# Substitutions in a minibinder against a Xanthomonas albilineans HTH crp-type protein

The target was the HTH crp-type domain-containing protein from Xanthomonas albilineans.

Target sequence: MQILGFHLPGELIGVDAMANEYHLCAADALERTSICELPYTQLQKVMTEVPSLQHQLIRAISRELVAEQHHLVMMGRPQAQERLAIFLRSLSERYGRLSRDAETLTLTMSRHDIANYLGLAVETISRLFTRMEAGGILSVNRKTVSILKVDMLVAMCGT

Starting binder sequence: MVKIYLNLVPIGKDFAEETEEELEEYIKETSSGDISPENLKILLKIGKELTVEKGKKIFPAKN

Co-folded model of the target and the binder:
């Protein structure tokens, strides 16, 4: 099984069904969560009636496409350190866009899930977190990851 | 038949039973970068809130 993405509170899930009338991939809850189930026929009706909603939904769907493209590009990076740095940077940016603390991340996914998403061994992920913490780049306390040196994290993205 | 989903903060209340004040609380806690508060209200009113337990599927893949 390959994880294709993680969805934060405030993000759309399952937009692939709009094209195919079924879901190509399953979605699992990583913690007890509340979702709003939106029948597409009702959604289509309100989009017609409220043009601002239509524009906002198109933008949100476009962000999902960009996230999938970003994941694909990240998987082309040869160094495991780059993949993890890009992953954490991406989550930070998404937190900021959702008006949440961009430098203190609550990672509901496991190290195994992160490793699956990044195409790496879980031991590699564990070692990278330990190294980044020892280097003062991150602070890790269970599910909470604090980015202490944003400039150093950005440098690790290989840009 | 076709459904899409908006991920919410777990509040656990039925939208149909909520007062306008309770709906405003959902909106403050659900903040979405792309969808305005007034349009989020519209989505919450046409949608159905579901609570999904840790490790359970929101939806399956079609085989």
């Amino acid at each position: 099984m390959q994880i294709l993405g993680f969805h934060l509170p405030g993000e759309l899930i399952g937009v692939d069904a709009m094209a195919n009338e079924y879901h190509l991939c399953a979605a699992d809850a990583l913690e007890r969560t509340s979702i709003c189930e939106l029948p597409y026929t009702q959604l289509q009706k309100v989009m017609t009636e409220v043009p601002s909603l239509q524009h906002q939904l198109i933008r949100a769907i476009s962000r999902e496409l960009v996230a999938e493209q970003h994941h694909l590009v990240m998987m082309g990076r040869p160094q495991a350190q780059e993949r993890l740095a890009i992953f954490l940077r991406s989550l930070s940016e998404r937190y900021g866009r959702l008006s949440r603390d961009a430098e203190t991340l609550t990672l509901t996914m496991s190290r195994h899930d992160i490793a699956n998403y990044l195409g790496l061994a879980v031991e590699t992920i564990s070692r990278l977190f330990t190294r980044m913490e020892a280097g003062g780049i991150l602070s890790v306390n269970r599910k909470t990851v604090s980015i202490l040196k944003v400039d150093m994290l950005v440098a690790m993205c290989g840009t | 038949m076709v459904k899409i989903y908006l991920n919410l903060v777990p509040i656990g209340k039925d939208f149909a039973e909520e007062t306008e004040e309770e709906l405003e609380e959902y909106i403050k806690e659900t903040s979405s970068g792309d969808i305005s508060p007034e349009n989020l209200k519209i989505l919450l009113k046409i949608g159905k809130e579901l609570t999904v337990e840790k490790g359970k599927k929101i939806f399956p893949a079609k085989n």

All structures and effects on binding described here were predicted by computation, and none was measured experimentally.

## 1. I35F/A61P

I35F/A61P ranked level with the starting design, which remained the template. In a binder loop, F35 kept the contacts of isoleucine with target Q56 and L57 and also reached L53 and A60, without evident benefit. Binder P61 lay against target C25 and A26, as alanine had.

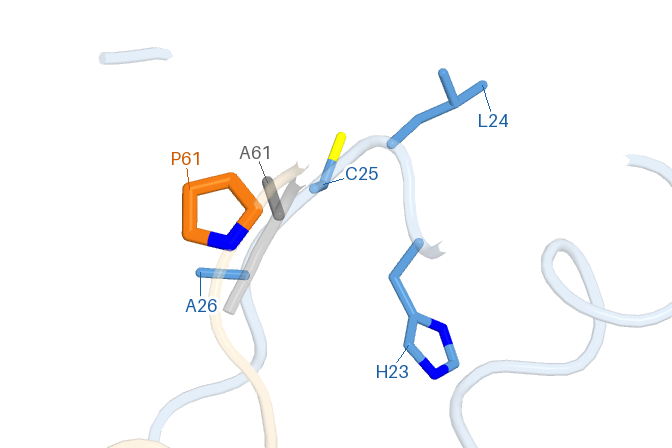
A61P beside target H23, L24, C25 and A26, with the old side chain in gray, the new one in orange and target residues in blue. Only one of the repeated predictions is pictured each time, with dashes for its possible hydrogen bonds; the text goes by what most predictions agree on, which may be fewer bonds.

## 2. L6Q/L44I

L6Q/L44I was disfavored by the calculation. In the binder's first strand, L6 had rested against target G10 and L12 and formed a backbone hydrogen bond with C36. Glutamine instead met target H7 and I13 in a shifted pose, while binder I44 only grazed target C36. A polar side chain may suit the leucine's site poorly, although the two substitutions were not separated.

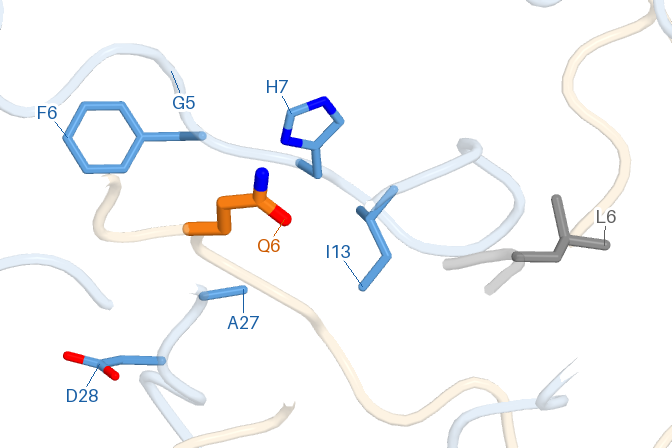
L6Q near target H7 and I13, with the old binder superimposed on the new pose.

## 3. I58E/K62L

The mutant I58E/K62L ranked lower than the template. Binder E58 preserved the backbone bond to target A27 and the contact with I35, but no longer packed against A27. Binder L62 gained target L24 and lost the backbone bond to H23. Either a charge on a nonpolar patch or the missing bond could account for the decline.

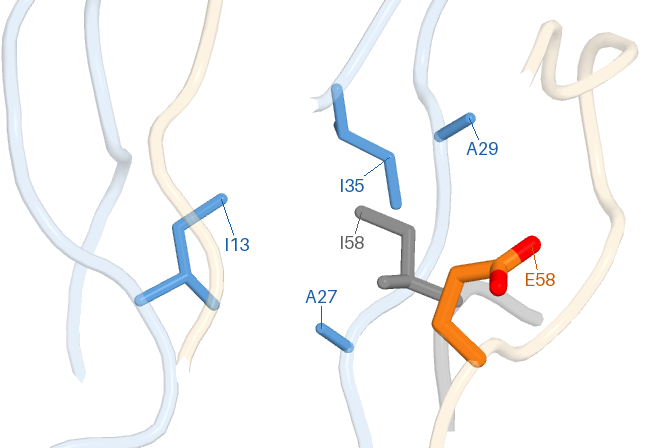
I58E among target I13, A27, A29 and I35.

## 4. E53R/K54R

E53R/K54R was predicted to be harmless and was not carried forward. Reversing the charge at binder position 53 removed a salt bridge to target R32, while R54 stayed against target L30 and E31. The salt bridge from this loop therefore seemed dispensable.

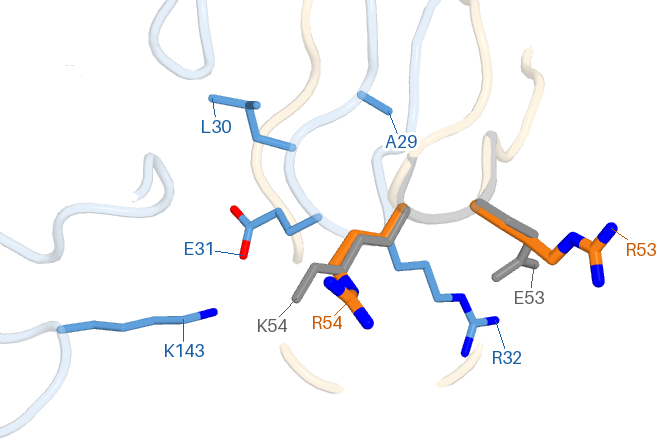
E53R and K54R near target L30, E31, R32 and K143.

## 5. D34L/I42V

D34L/I42V left the ranking about the same, and the template stood. Binder L34 still covered target R59, A60 and R63 but could not form the aspartate's salt bridges to the arginines. In the binder's second helix, the shorter V42 largely withdrew from target V46 and V50. The contacts did not reveal why these losses were tolerated.

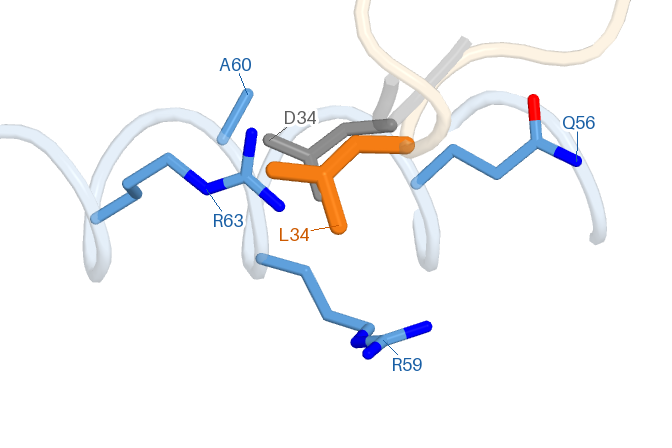
D34L beside target Q56, R59, A60 and R63.

## 6. N7A/E49V

N7A/E49V was expected to be a stronger binder and became the template. In the first strand, binder A7 retained backbone bonds to target G10 and E11, but gave up the asparagine's hydrogen bonds to the backbone of target H7 and L8, along with its packing. In the second strand, binder V49 lost the glutamate's hydrogen bond to target S34 and only skirted I35 and C36.

These contacts did not explain the gain. Alanine may avoid the cost of burying a polar amide, and valine generally favors strands, but neither substitution was tested alone.

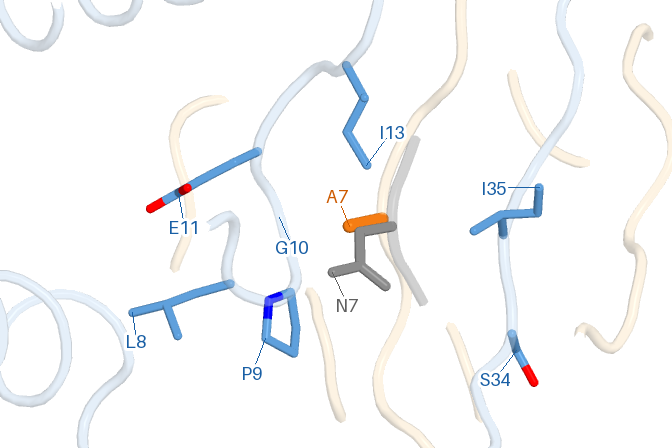
N7A beside target L8, P9, G10, E11 and I13.

## 7. K54Y/A61Y

The calculation was indifferent to K54Y/A61Y, which was not retained. Binder Y54 added target L30 to the existing contact with E31, and Y61 lay on target L24 and C25 instead of C25 and A26. Aromatic rings apparently fitted at these loop positions without offering an advantage.

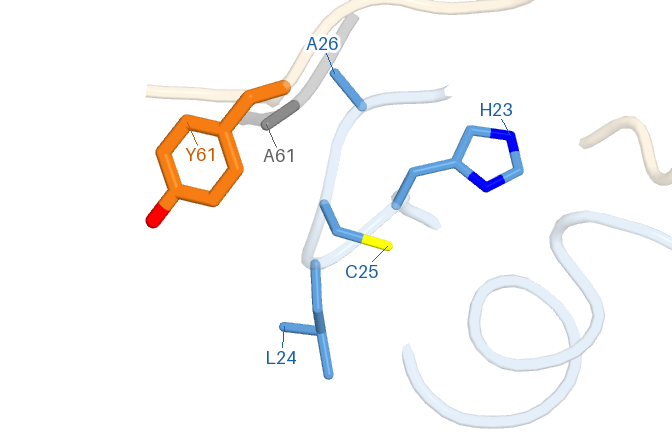
A61Y near target H23, L24, C25 and A26.

## 8. L8N/V9T

L8N/V9T was predicted to be harmful. Binder N8 kept the backbone bond to target S34 but lost the leucine's packing across S34, I35 and C36. Binder T9 exchanged a contact with target P9 for hydrogen bonds to S34. The added polar interactions probably did not compensate for the lost nonpolar contact.

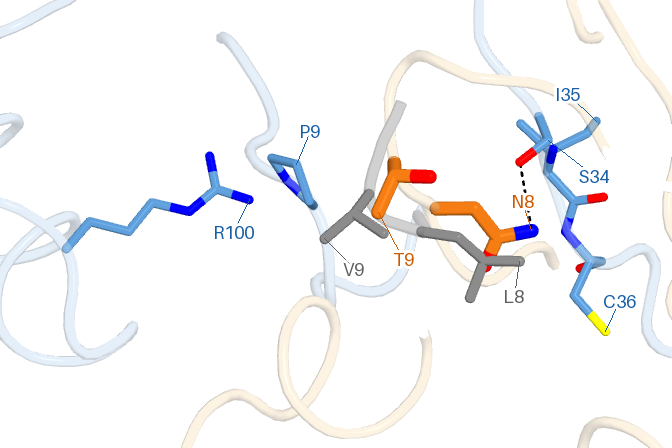
L8N and V9T with target P9, S34, I35 and C36.

## 9. G47Y/K48M

G47Y/K48M ranked alongside the template and did not replace it. Where glycine had made little contact, binder Y47 reached target L38, P39, Q42 and L43 and hydrogen-bonded to the L43 backbone. Binder M48 maintained the backbone pairing with target E37. Losses elsewhere, including the hydrogen bond from binder Y5 to target E37, may have offset the added surface.

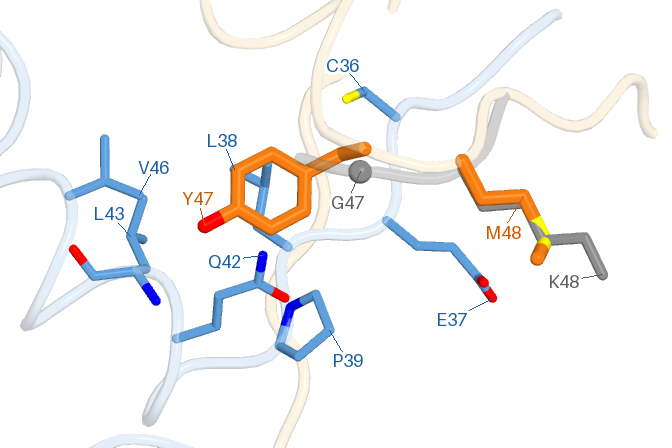
G47Y and K48M near target E37, L38, P39, Q42 and L43.

## 10. L6M/T51H

L6M/T51H was neither favored nor disfavored, so the template was kept. Binder M6 reproduced the leucine's contacts with target G10, L12 and C36, suggesting that another flexible nonpolar residue could fill this site. Binder H51 traded packing against target R32 for a hydrogen bond to S34.

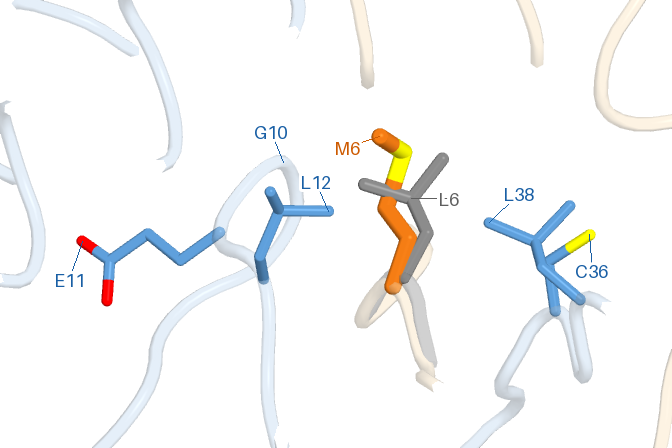
L6M among target G10, E11, L12, C36 and L38.

## 11. Y5Q/L8A

Y5Q/L8A was expected to be a weaker binder. Binder Y5 had paired with the backbone of target I13, lain across I35 and E37, and hydrogen-bonded to E37. Glutamine instead sat by target E21 and Y40, while binder A8 moved from target S34, I35 and C36 to I13. The first strand thus appeared to slip along the target, perhaps because one or both original side chains had held it in register.

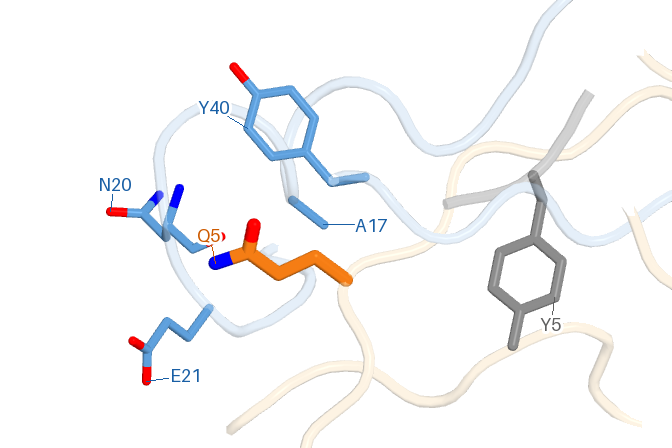
Y5Q near target A17, N20, E21 and Y40, with the old binder overlaid on the new pose.

## 12. V52H/A61M

V52H/A61M was computed to be neutral and was set aside. Binder H52 held the backbone bond to target T33 and the contact with I35, but lost A29. Binder M61 added target L24 to C25 and A26, again suggesting that extra bulk at position 61 mattered little.

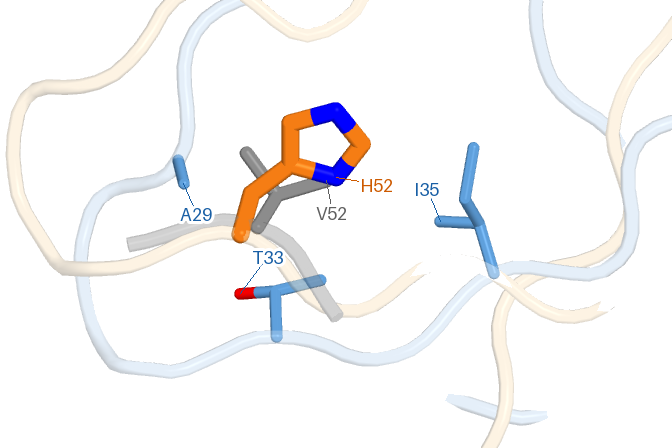
V52H beside target A29, T33 and I35.

## 13. K48Y/K62F

With K48Y/K62F, the ranking hardly moved and the template was unchanged. Binder Y48 kept the backbone bond to target E37, and F62 kept both the bond to target H23 and the contact with Y22. Because these hydrogen bonds used the main chain, the lysine side chains were probably not required.

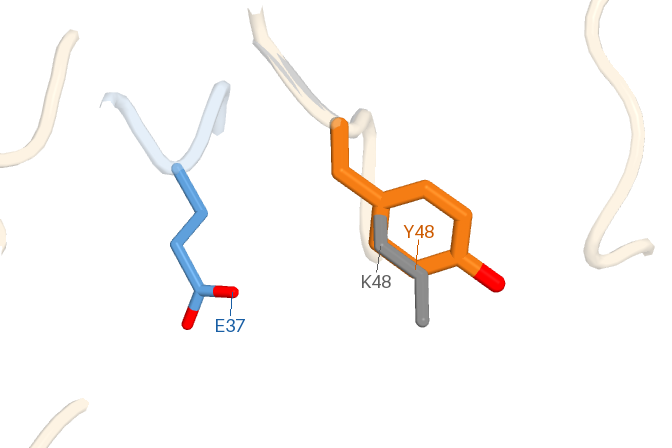
K48Y next to target E37.

## 14. Y26M/S32T

Y26M/S32T was predicted to be helpful and joined N7A/E49V in the template. Binder S32 had only brushed target R97 and L98, whereas T32 hydrogen-bonded to the R97 backbone and packed against L98. Threonine keeps a hydroxyl and adds a methyl group, which plausibly suited a backbone partner next to a leucine. In the first helix, binder M26 had no persistent target contact, where tyrosine had grazed target S34. An indirect contribution from that substitution could not be excluded.

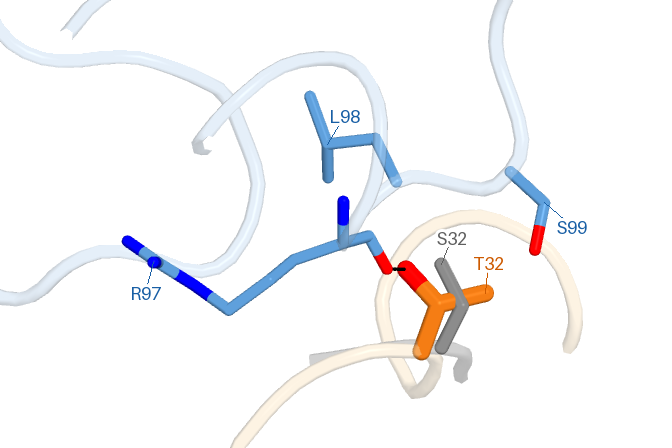
S32T beside target R97, L98 and S99.

## 15. T32L/G47H

T32L/G47H ranked far lower than the new template. Binder L32, lacking a hydroxyl, lost the bond to target R97 and the contact with L98, and lay only marginally against G10. Binder H47 met target C36, while binder L43 lost target L38. The result was consistent with a need for a small hydroxyl-bearing residue at position 32, although the histidine may also have disturbed the fit.

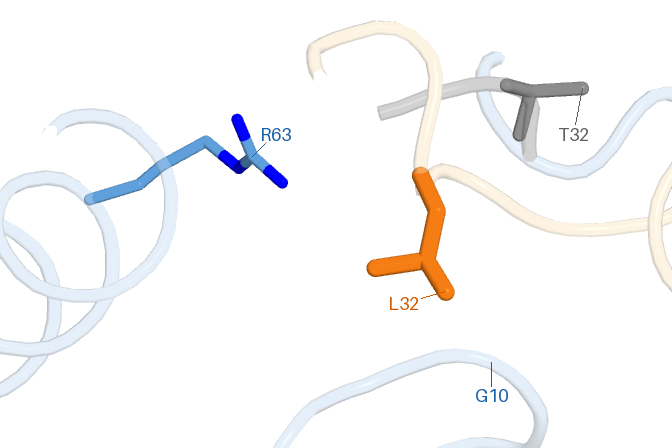
T32L with target G10 and R63, the old binder being superimposed on the new pose.

## 16. V2I/L50K

V2I/L50K was predicted to be harmless but was not adopted. Binder I2 made the same contacts as valine with target A17, E21 and Y40. Binder K50 stayed paired with target I35 and formed a salt bridge to E37. Any benefit may have been balanced by lost packing elsewhere, such as that of binder V52 against target I35.

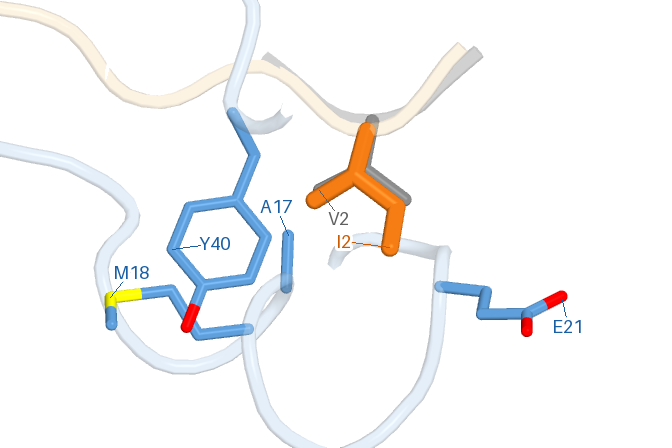
V2I among target A17, M18, E21 and Y40.

## 17. L50K/P60E

L50K/P60E also ranked about equal to the template, which was retained. Binder K50 again formed the salt bridge to target E37, this time preserving the packing against both I35 and E37. Binder E60, like proline, hardly engaged target H23, C25 or A26. In neither pairing did the added salt bridge bring a predicted gain.

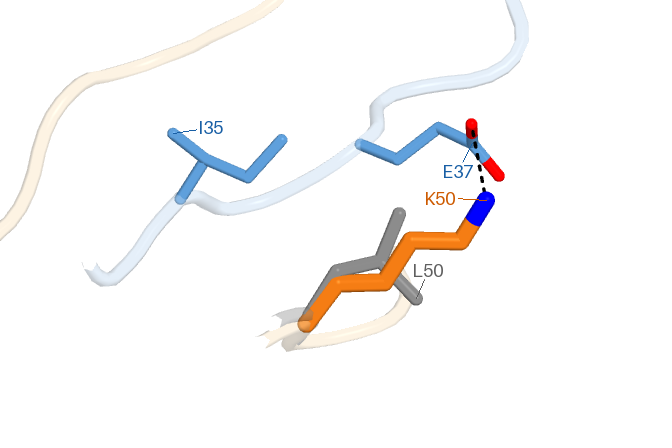
L50K beside target I35 and E37.

## 18. L6R/D34N

The calculation strongly disfavored L6R/D34N. Binder R6 lost the leucine's fit against target G10, E11 and L12 and its backbone bond to C36, keeping only a slight contact with L12. Binder N34 replaced the salt bridge to target R63 with a hydrogen bond and left R59 and A60. Since removing that charge had been tolerated in mutant 5, a bulky cation at the nonpolar position 6 was the likelier cause.

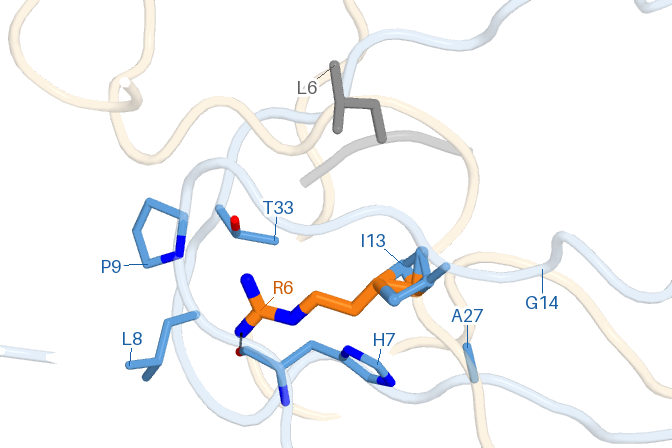
L6R near target H7, L8, P9 and I13, with the old binder overlaid on the new pose.

## 19. L44I/K56Y

L44I/K56Y had no appreciable predicted effect and was not kept. Binder Y56 preserved the backbone bond to target A29, and I44 loosened its contact with target C36, as in mutant 2. Tolerance of L44I here pointed to L6Q as the more probable source of that earlier decline.

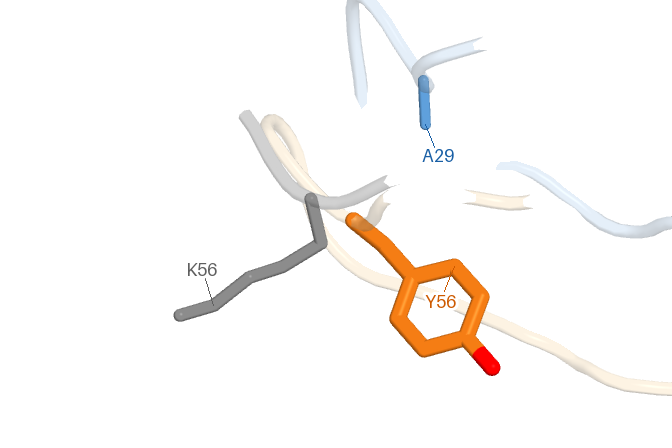
K56Y next to target A29.

## Resulting design and target preferences

The best design was mutant 14, which carried N7A/Y26M/S32T/E49V and ranked far higher than the starting binder.

Final binder sequence: MVKIYLALVPIGKDFAEETEEELEEMIKETSTGDISPENLKILLKIGKVLTVEKGKKIFPAKN

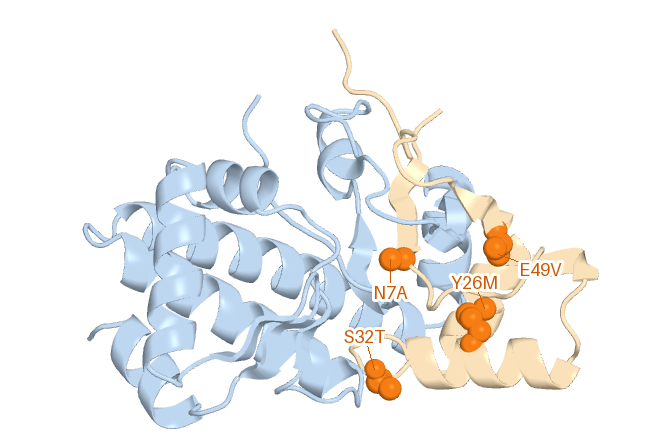
The whole final complex, with the target in pale blue, the binder in pale orange and side chains that differ from the start as orange spheres.

The predictions favored a binder that paired its backbone with the target through both strands and the loop following the second, and covered the adjoining surface with nonpolar side chains. The clearest preferences were for leucine or methionine at binder position 6, with Y5, L8 and I58 retained around target I35, although all were inferred from paired substitutions. Binder I4, L43, I46 and F59 supplied further packing, and S36 and N39 hydrogen-bonded to target Q56, but none of these was varied.

The favored substitutions were modest: alanine at binder position 7 together with valine at 49, and threonine at 32, facing target R97 and L98, together with methionine at 26. Larger side chains at binder positions 48, 54, 56 and 61, or an extra salt bridge from position 50, brought no predicted advantage. The calculation disfavored mutants that put polar or charged residues at positions 6, 8 or 58, trimmed Y5 and L8 together, or combined leucine at 32 with histidine at 47.